The starting design was a 117-residue nanobody modelled against the helices of a phosphohydrolase from a Candidatus Bathyarchaeota archaeon. Every structure and binding outcome here came from computation, not experiment.

Target: MSDADKLDAMGAVGIYRAAQYSVEHERPPKEFINHFHEKLLKLKDILYTVEAKKLAEKRHKFMLNYLDQIGKELKGLS

Starting design: QVQLVESGGGLVQAGGSLRLSCAASGITDSILTTAWYRQDPGKQRALVARIFKSGLILYDDSVKGRFTISRDNAKNTVHLQMNSLKPEDTAVYYCNAYLQDTTDQYWGQGTQVTVSS

In silico complex, binder last:
Amino acid sequence: MSDADKLDAMGAVGIYRAAQYSVEHERPPKEFINHFHEKLLKLKDILYTVEAKKLAEKRHKFMLNYLDQIGKELKGLS
Amino acid sequence: QVQLVESGGGLVQAGGSLRLSCAASGITDSILTTAWYRQDPGKQRALVARIFKSGLILYDDSVKGRFTISRDNAKNTVHLQMNSLKPEDTAVYYCNAYLQDTTDQYWGQGTQVTVSS
Repeated sequence: MSDADKLDAMGAVGIYRAAQYSVEHERPPKEFINHFHEKLLKLKDILYTVEAKKLAEKRHKFMLNYLDQIGKELKGLS
Repeated sequence: QVQLVESGGGLVQAGGSLRLSCAASGITDSILTTAWYRQDPGKQRALVARIFKSGLILYDDSVKGRFTISRDNAKNTVHLQMNSLKPEDTAVYYCNAYLQDTTDQYWGQGTQVTVSS
């Protein structure tokens, strides 16, 4: 998997694609969130180029903010 | 100036317990996440557990049911309770934090955990 492919799985676009996949495969919110730990939050650590690593930090941080927010919202729904 | 200081590492027999602590100082922004990573000799750091400002917690599958991450907001301290330790848990454990409003991350110096037998 190229650096470009990894970056496409990160950040706002990565969240959209992961959500789309979860709907298509009937994953509940808990499994969607676990997917971040299992794969998406690890992607920044396997990039090759300096430029990709810099962009990845921004996208990684965006995903952490998203997870924090959805954590709050799911507490209110359950 | 933000600093993270780990403590609680040491030598323990397999099946034993340790409690790691990560004390944060110099915080001028809220902490978004605090995480524990571990590094085996010759390998990259691997995520063990993460706690978010919201209270969301993520564990690596290898430690679920054995390790518990918790937070004491009054002391700006995060703990990792490590039970049922195995020799494969032997590693340097690092504390990591992201603040709410920057892309900067912070690392502690690490604490050695050694599980014998």

Numbering runs sequentially along each chain, without an antibody scheme. The binder's L32, T33, R50, F52 and Y98 gathered around target L64. CDR2 also reached target I33, H37, L67 and D68, while CDR3 hydrogen-bonded to target E57, K61 and N65.

## Mutant 1

S54H/G55Q/Q105N brought a probable improvement in binding. In CDR2, histidine kept serine's packing on target D68 and K72 and its hydrogen bonds, except the one to D68's backbone. Position 55 still only grazed target K75, and the shorter N105 in CDR3 lost the hydrogen bond to target E57. These contacts did not explain the gain, but all three changes were carried forward.

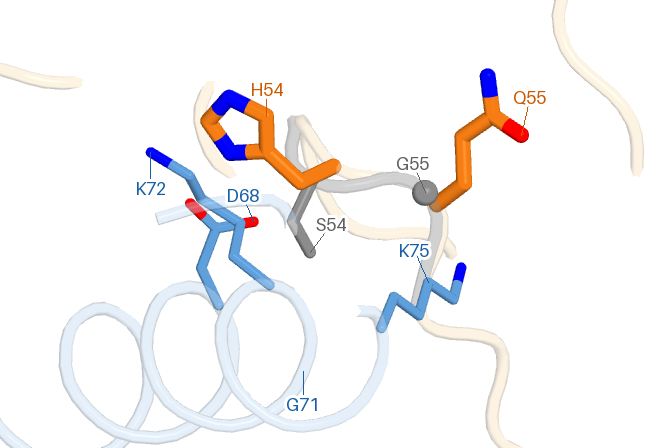
S54H and G55Q near target D68, K72 and K75, with old side chains gray, new ones orange and target residues blue. The close-ups each come from a single predicted structure, whose polar contacts are dashed; the description keeps to bonds found in a majority of the models.

## Mutant 2

L32H/Y59N/L99D was probably a far worse binder. No reliable pose emerged. Y59 and L99 had bonded to the target through their backbones, whereas L32 in CDR1 had packed against target K61, L64, N65 and D68, where polar histidine may have fitted poorly.

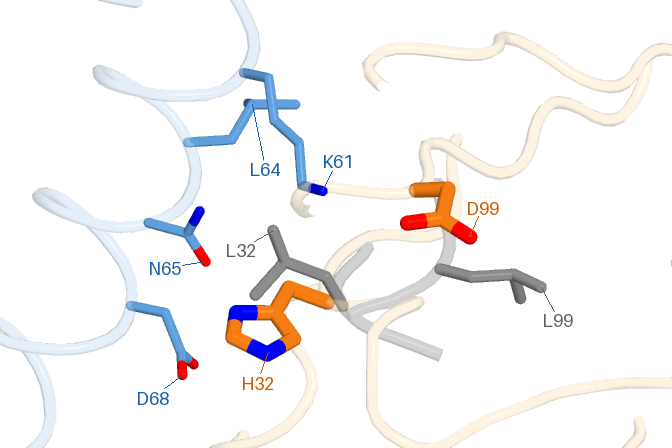
L32H and L99D laid onto the earlier pose, near target K61, L64, N65 and D68.

## Mutant 3

The binder was changed by H54R/Y59H/L99E, and severe impairment of binding was predicted. Its placement became uncertain. H54 had bonded to target D68, Y59 to H37 and L99 to K61. Arginine near D68 and glutamate near K61 looked complementary, but pairing charges on paper was not enough.

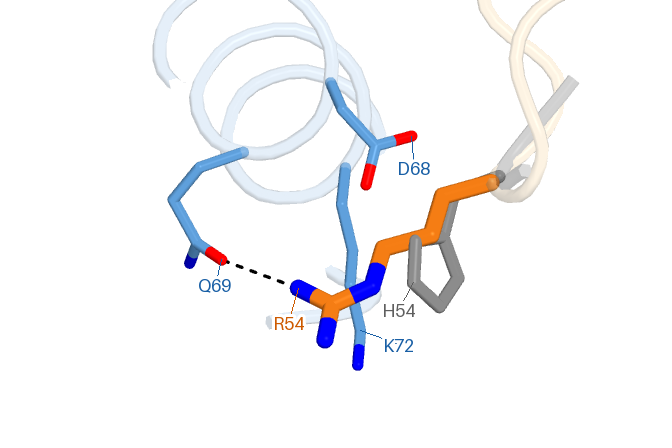
H54R near target D68, Q69 and K72.

## Mutant 4

Judged against the best design so far, D101N had a predicted hold neither firmer nor looser. This CDR3 position merely brushed target K61, charged or not. The salt bridge from binder D60 to target K42 vanished without evident cost. The change was not kept.

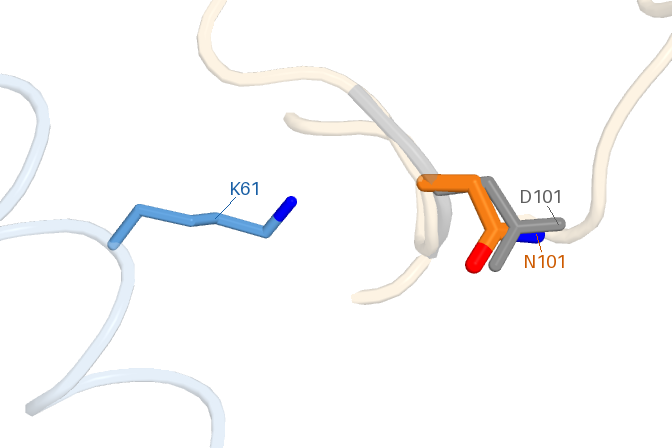
D101N beside target K61.

## Mutant 5

With F52H/L56W/L58Y, predicted binding went down. In CDR2, H52 left the phenylalanine's site on target L64, L67 and D68 to bond with H37. W56 traded target L67 for H37, and Y58 extended to target E38 and K42. The new polar contacts apparently could not replace the lost hydrophobic packing.

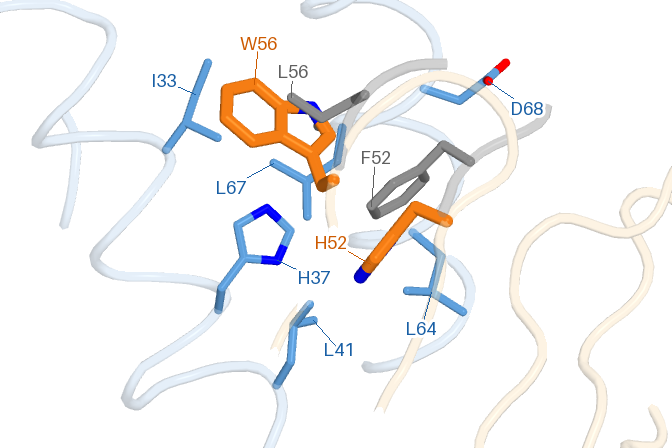
F52H and L56W among target I33, H37, L64 and L67.

## Mutant 6

L58R/Y98L/Q100R meant a probable large impairment in binding. The complex could not be modelled with confidence. L58 had rested on target H37, while in CDR3, Y98 had bonded to target E57 and Q100 to K61 and N65. Losing the tyrosine and adding positive charge near a lysine-rich helix could both have hurt.

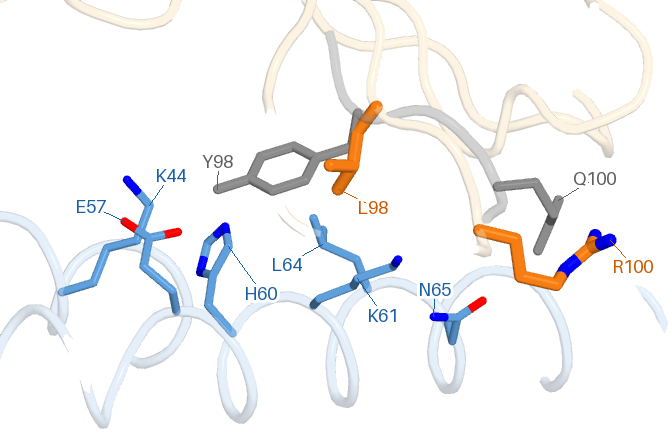
Y98L and Q100R near target E57, H60, K61, L64 and N65.

## Mutant 7

L32G/R50M/T102I was probably a much weaker binder. It found no dependable pose. Binder L32 and R50 had both packed on target L64, and T102's backbone had bonded to K61. Glycine removed the leucine's packing surface, though its share of the damage was unknown.

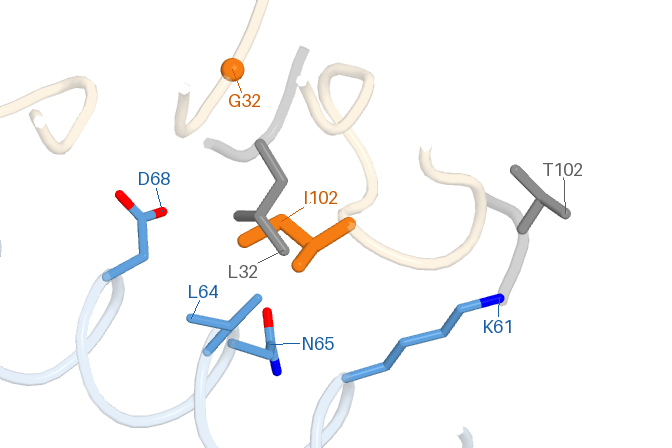
L32G and T102I near target K61, L64, N65 and D68.

## Mutant 8

The binder was changed by D101G, with no net effect on predicted binding. The faint contact with target K61 disappeared, again suggesting that this CDR3 side chain contributed little. The aspartate stayed.

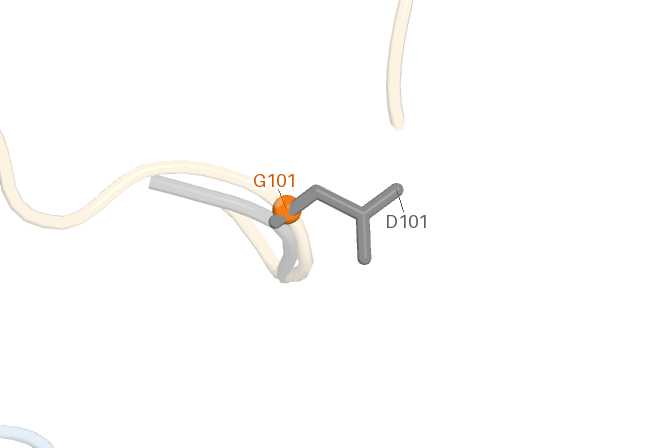
D101G, with no target residue close enough to draw.

## Mutant 9

Against the best design so far, L32H/R50V/F52V had a far looser predicted hold. No trustworthy pose remained. All three original side chains had packed on target L64, and the small valines plausibly left that hydrophobic patch poorly covered.

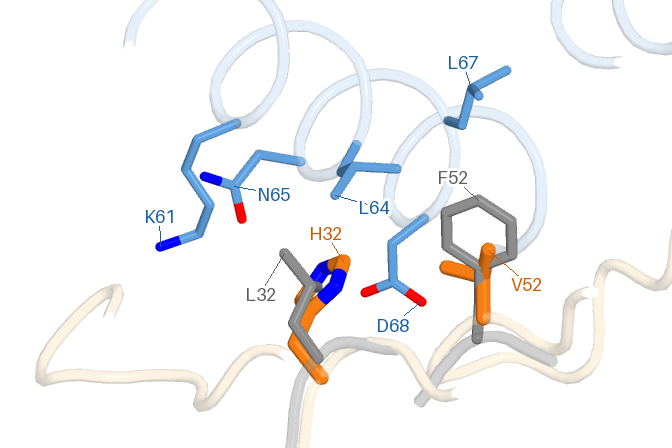
L32H and F52V laid onto the earlier pose, near target L64, L67 and D68.

## Mutant 10

With I57L/L58M, predicted binding went up. Position 57 in CDR2 made no lasting target contact either way. Leucine 58 had packed only on target H37, but the longer, flexible methionine also reached L41 and L67. That nonpolar contact was the likelier cause, though it was not tested alone. Both changes were carried forward.

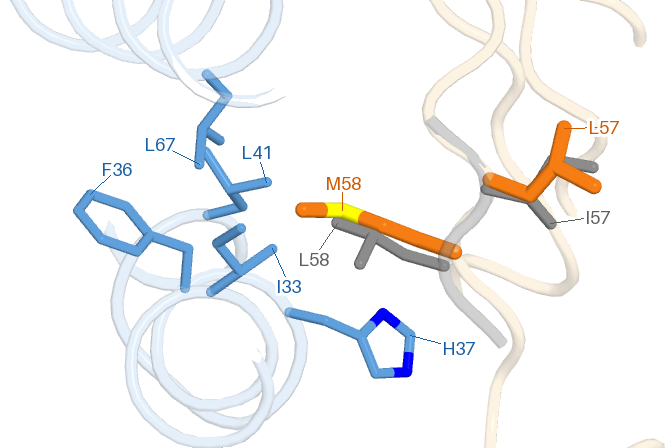
L58M and I57L near target H37, L41 and L67.

## Mutant 11

R50L brought a probable large impairment in binding. The CDR2 arginine had packed on target L64, whereas leucine scarcely reached L64 or L41. Binder K53 also lost its backbone bond to target D68. Arginine may have supported the loop's shape in a way that greater hydrophobicity could not replace.

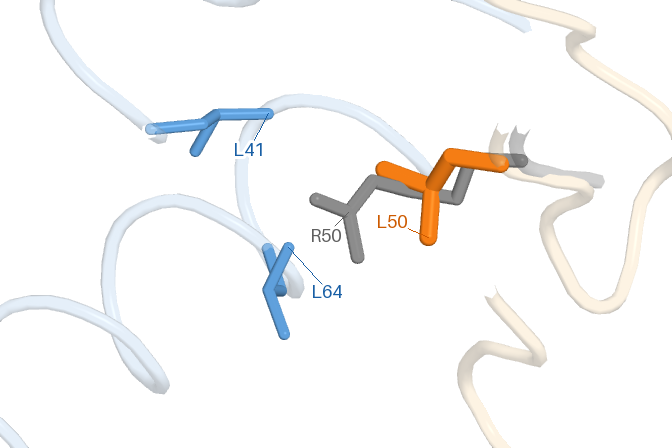
R50L near target L41 and L64.

## Mutant 12

Y98F was probably a worse binder. The CDR3 ring still packed on target H60 and L64, but lost its K61 contact and, lacking a hydroxyl, its hydrogen bond to E57. This single change suggested that the hydroxyl mattered.

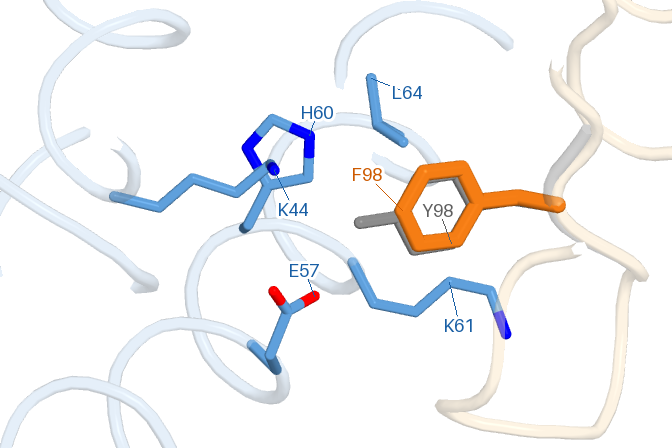
Y98F near target E57, H60, K61 and L64.

## Mutant 13

The binder was changed by L32D/Y98R, and predicted binding suffered heavily. The pose was unresolved. Both residues had flanked target L64, and charged replacements probably suited it poorly. Aspartate 32 may also have been repelled by target D68.

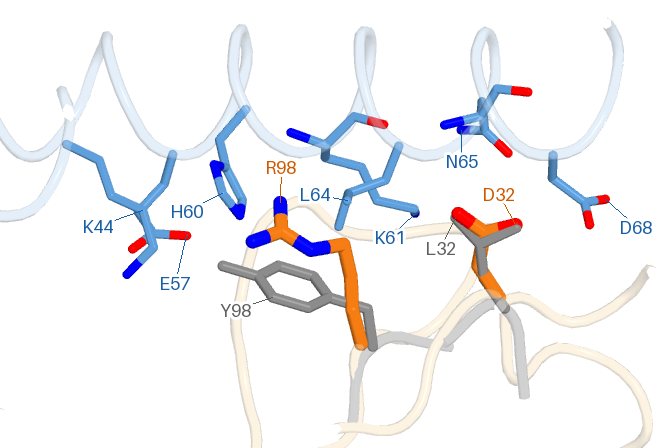
Y98R and L32D laid onto the earlier pose, near target E57, L64 and D68.

## Mutant 14

Judged against the best design so far, T34M had a firmer predicted hold. Neither residue at this CDR1 position contacted the target consistently. Binder T103 gained packing on target K58, while binder L47, R50 and M58 lost packing on target H37, L64 and L67, respectively. The effect was presumably indirect, perhaps through packing within the nanobody. T34M was carried forward.

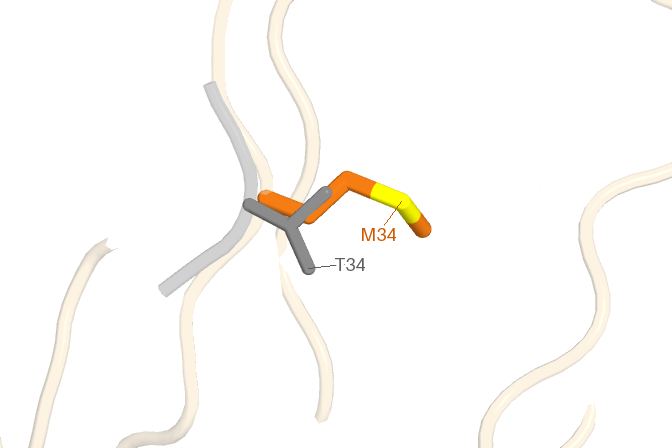
T34M, with no target residue close enough to draw.

## Mutant 15

With L56Y/Y98W/N105H, predicted binding fell sharply. No convincing pose was found. L56 had packed on target I33 and L67, Y98 had bonded to E57, and N105 had only skimmed E57. The larger rings may have crowded the interface, and tryptophan lacked tyrosine's hydroxyl.

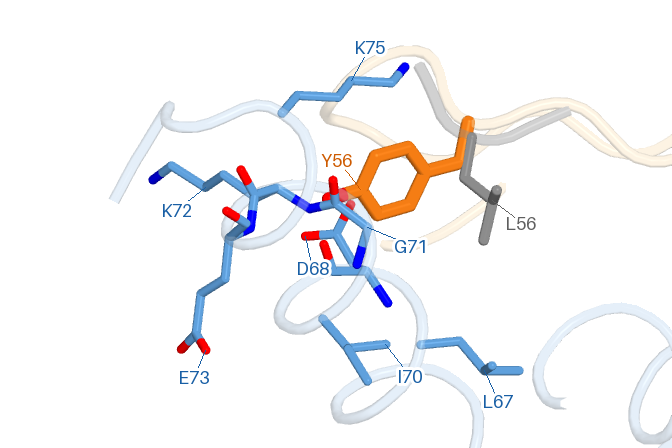
L56Y laid onto the earlier pose, near target L67, D68 and G71.

## Mutant 16

R50K/F52Y/Q100N meant a probable severe impairment in binding. Although each change was conservative, the pose became unreliable. R50 by now hardly reached the target, but F52 had covered target L64, L67 and D68, and Q100 had bonded to N65. Shorter asparagine might have missed that partner, though no single cause could be isolated.

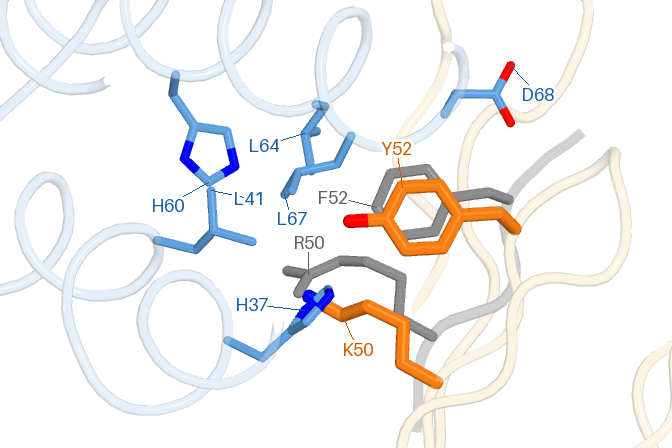
F52Y and R50K near target H37, L41, L64 and L67.

## Mutant 17

F52Y/M58L/Y98H was probably a far worse binder. Y52 kept the phenylalanine's contacts and added target H37, but L58 lost target L41. H98 retained target L64 while losing H60 and the bond to E57. Both losses plausibly contributed.

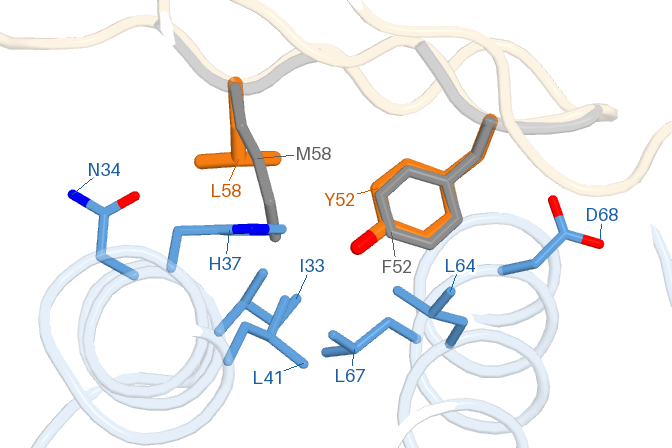
F52Y and M58L near target H37, L41, L64 and L67.

## Mutant 18

The binder was changed by K53H/Y98H, and impaired binding was predicted. In CDR2, H53 made a backbone bond to target D68, which lysine had only grazed. H98 again lost target E57 and H60, apparently outweighing that gain.

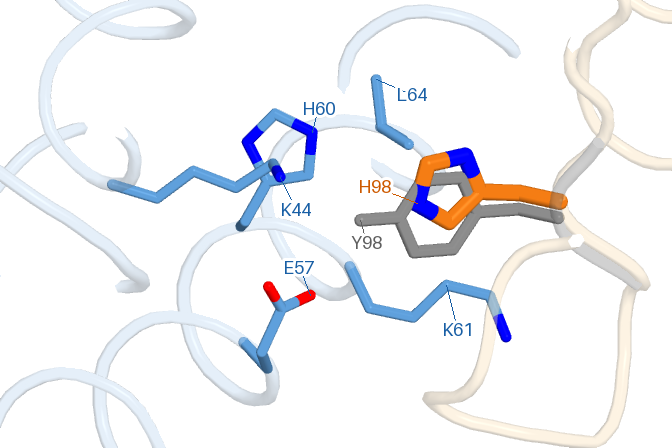
Y98H near target E57, H60 and L64.

## The best design and what the target favors

The best design overall was mutant 14, carrying T34M/S54H/G55Q/I57L/L58M/Q105N. It had a confidently modelled interface and was predicted to bind far better than the start.

Final design: QVQLVESGGGLVQAGGSLRLSCAASGITDSILTMAWYRQDPGKQRALVARIFKHQLLMYDDSVKGRFTISRDNAKNTVHLQMNSLKPEDTAVYYCNAYLQDTTDNYWGQGTQVTVSS

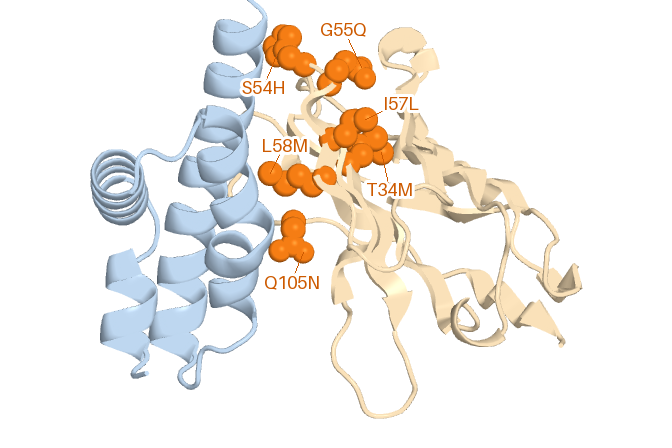
The final complex, with the target pale blue, the binder pale orange and side chains that differ from the start as orange spheres.

The predictions favored nonpolar cover for target L64, L67, I33 and L41, supplied by binder L32, F52, L56 and M58, although these positions were changed only in combinations. Polar partners surrounded that patch: binder H54 bonded to target D68, Q100 to N65, and the CDR3 backbone to K61.

Single changes gave the clearest guidance. The models preferred tyrosine at binder position 98, with its ring on target H60 and L64 and its hydroxyl toward E57. They also preferred arginine over leucine at 50 and methionine over threonine at 34, despite little direct contact in the final design. Position 101 tolerated both replacements.

The predictions argued against shrinking or charging the hydrophobic residues around target L64, placing bulky aromatics at binder position 56, or trading central packing for peripheral hydrogen bonds.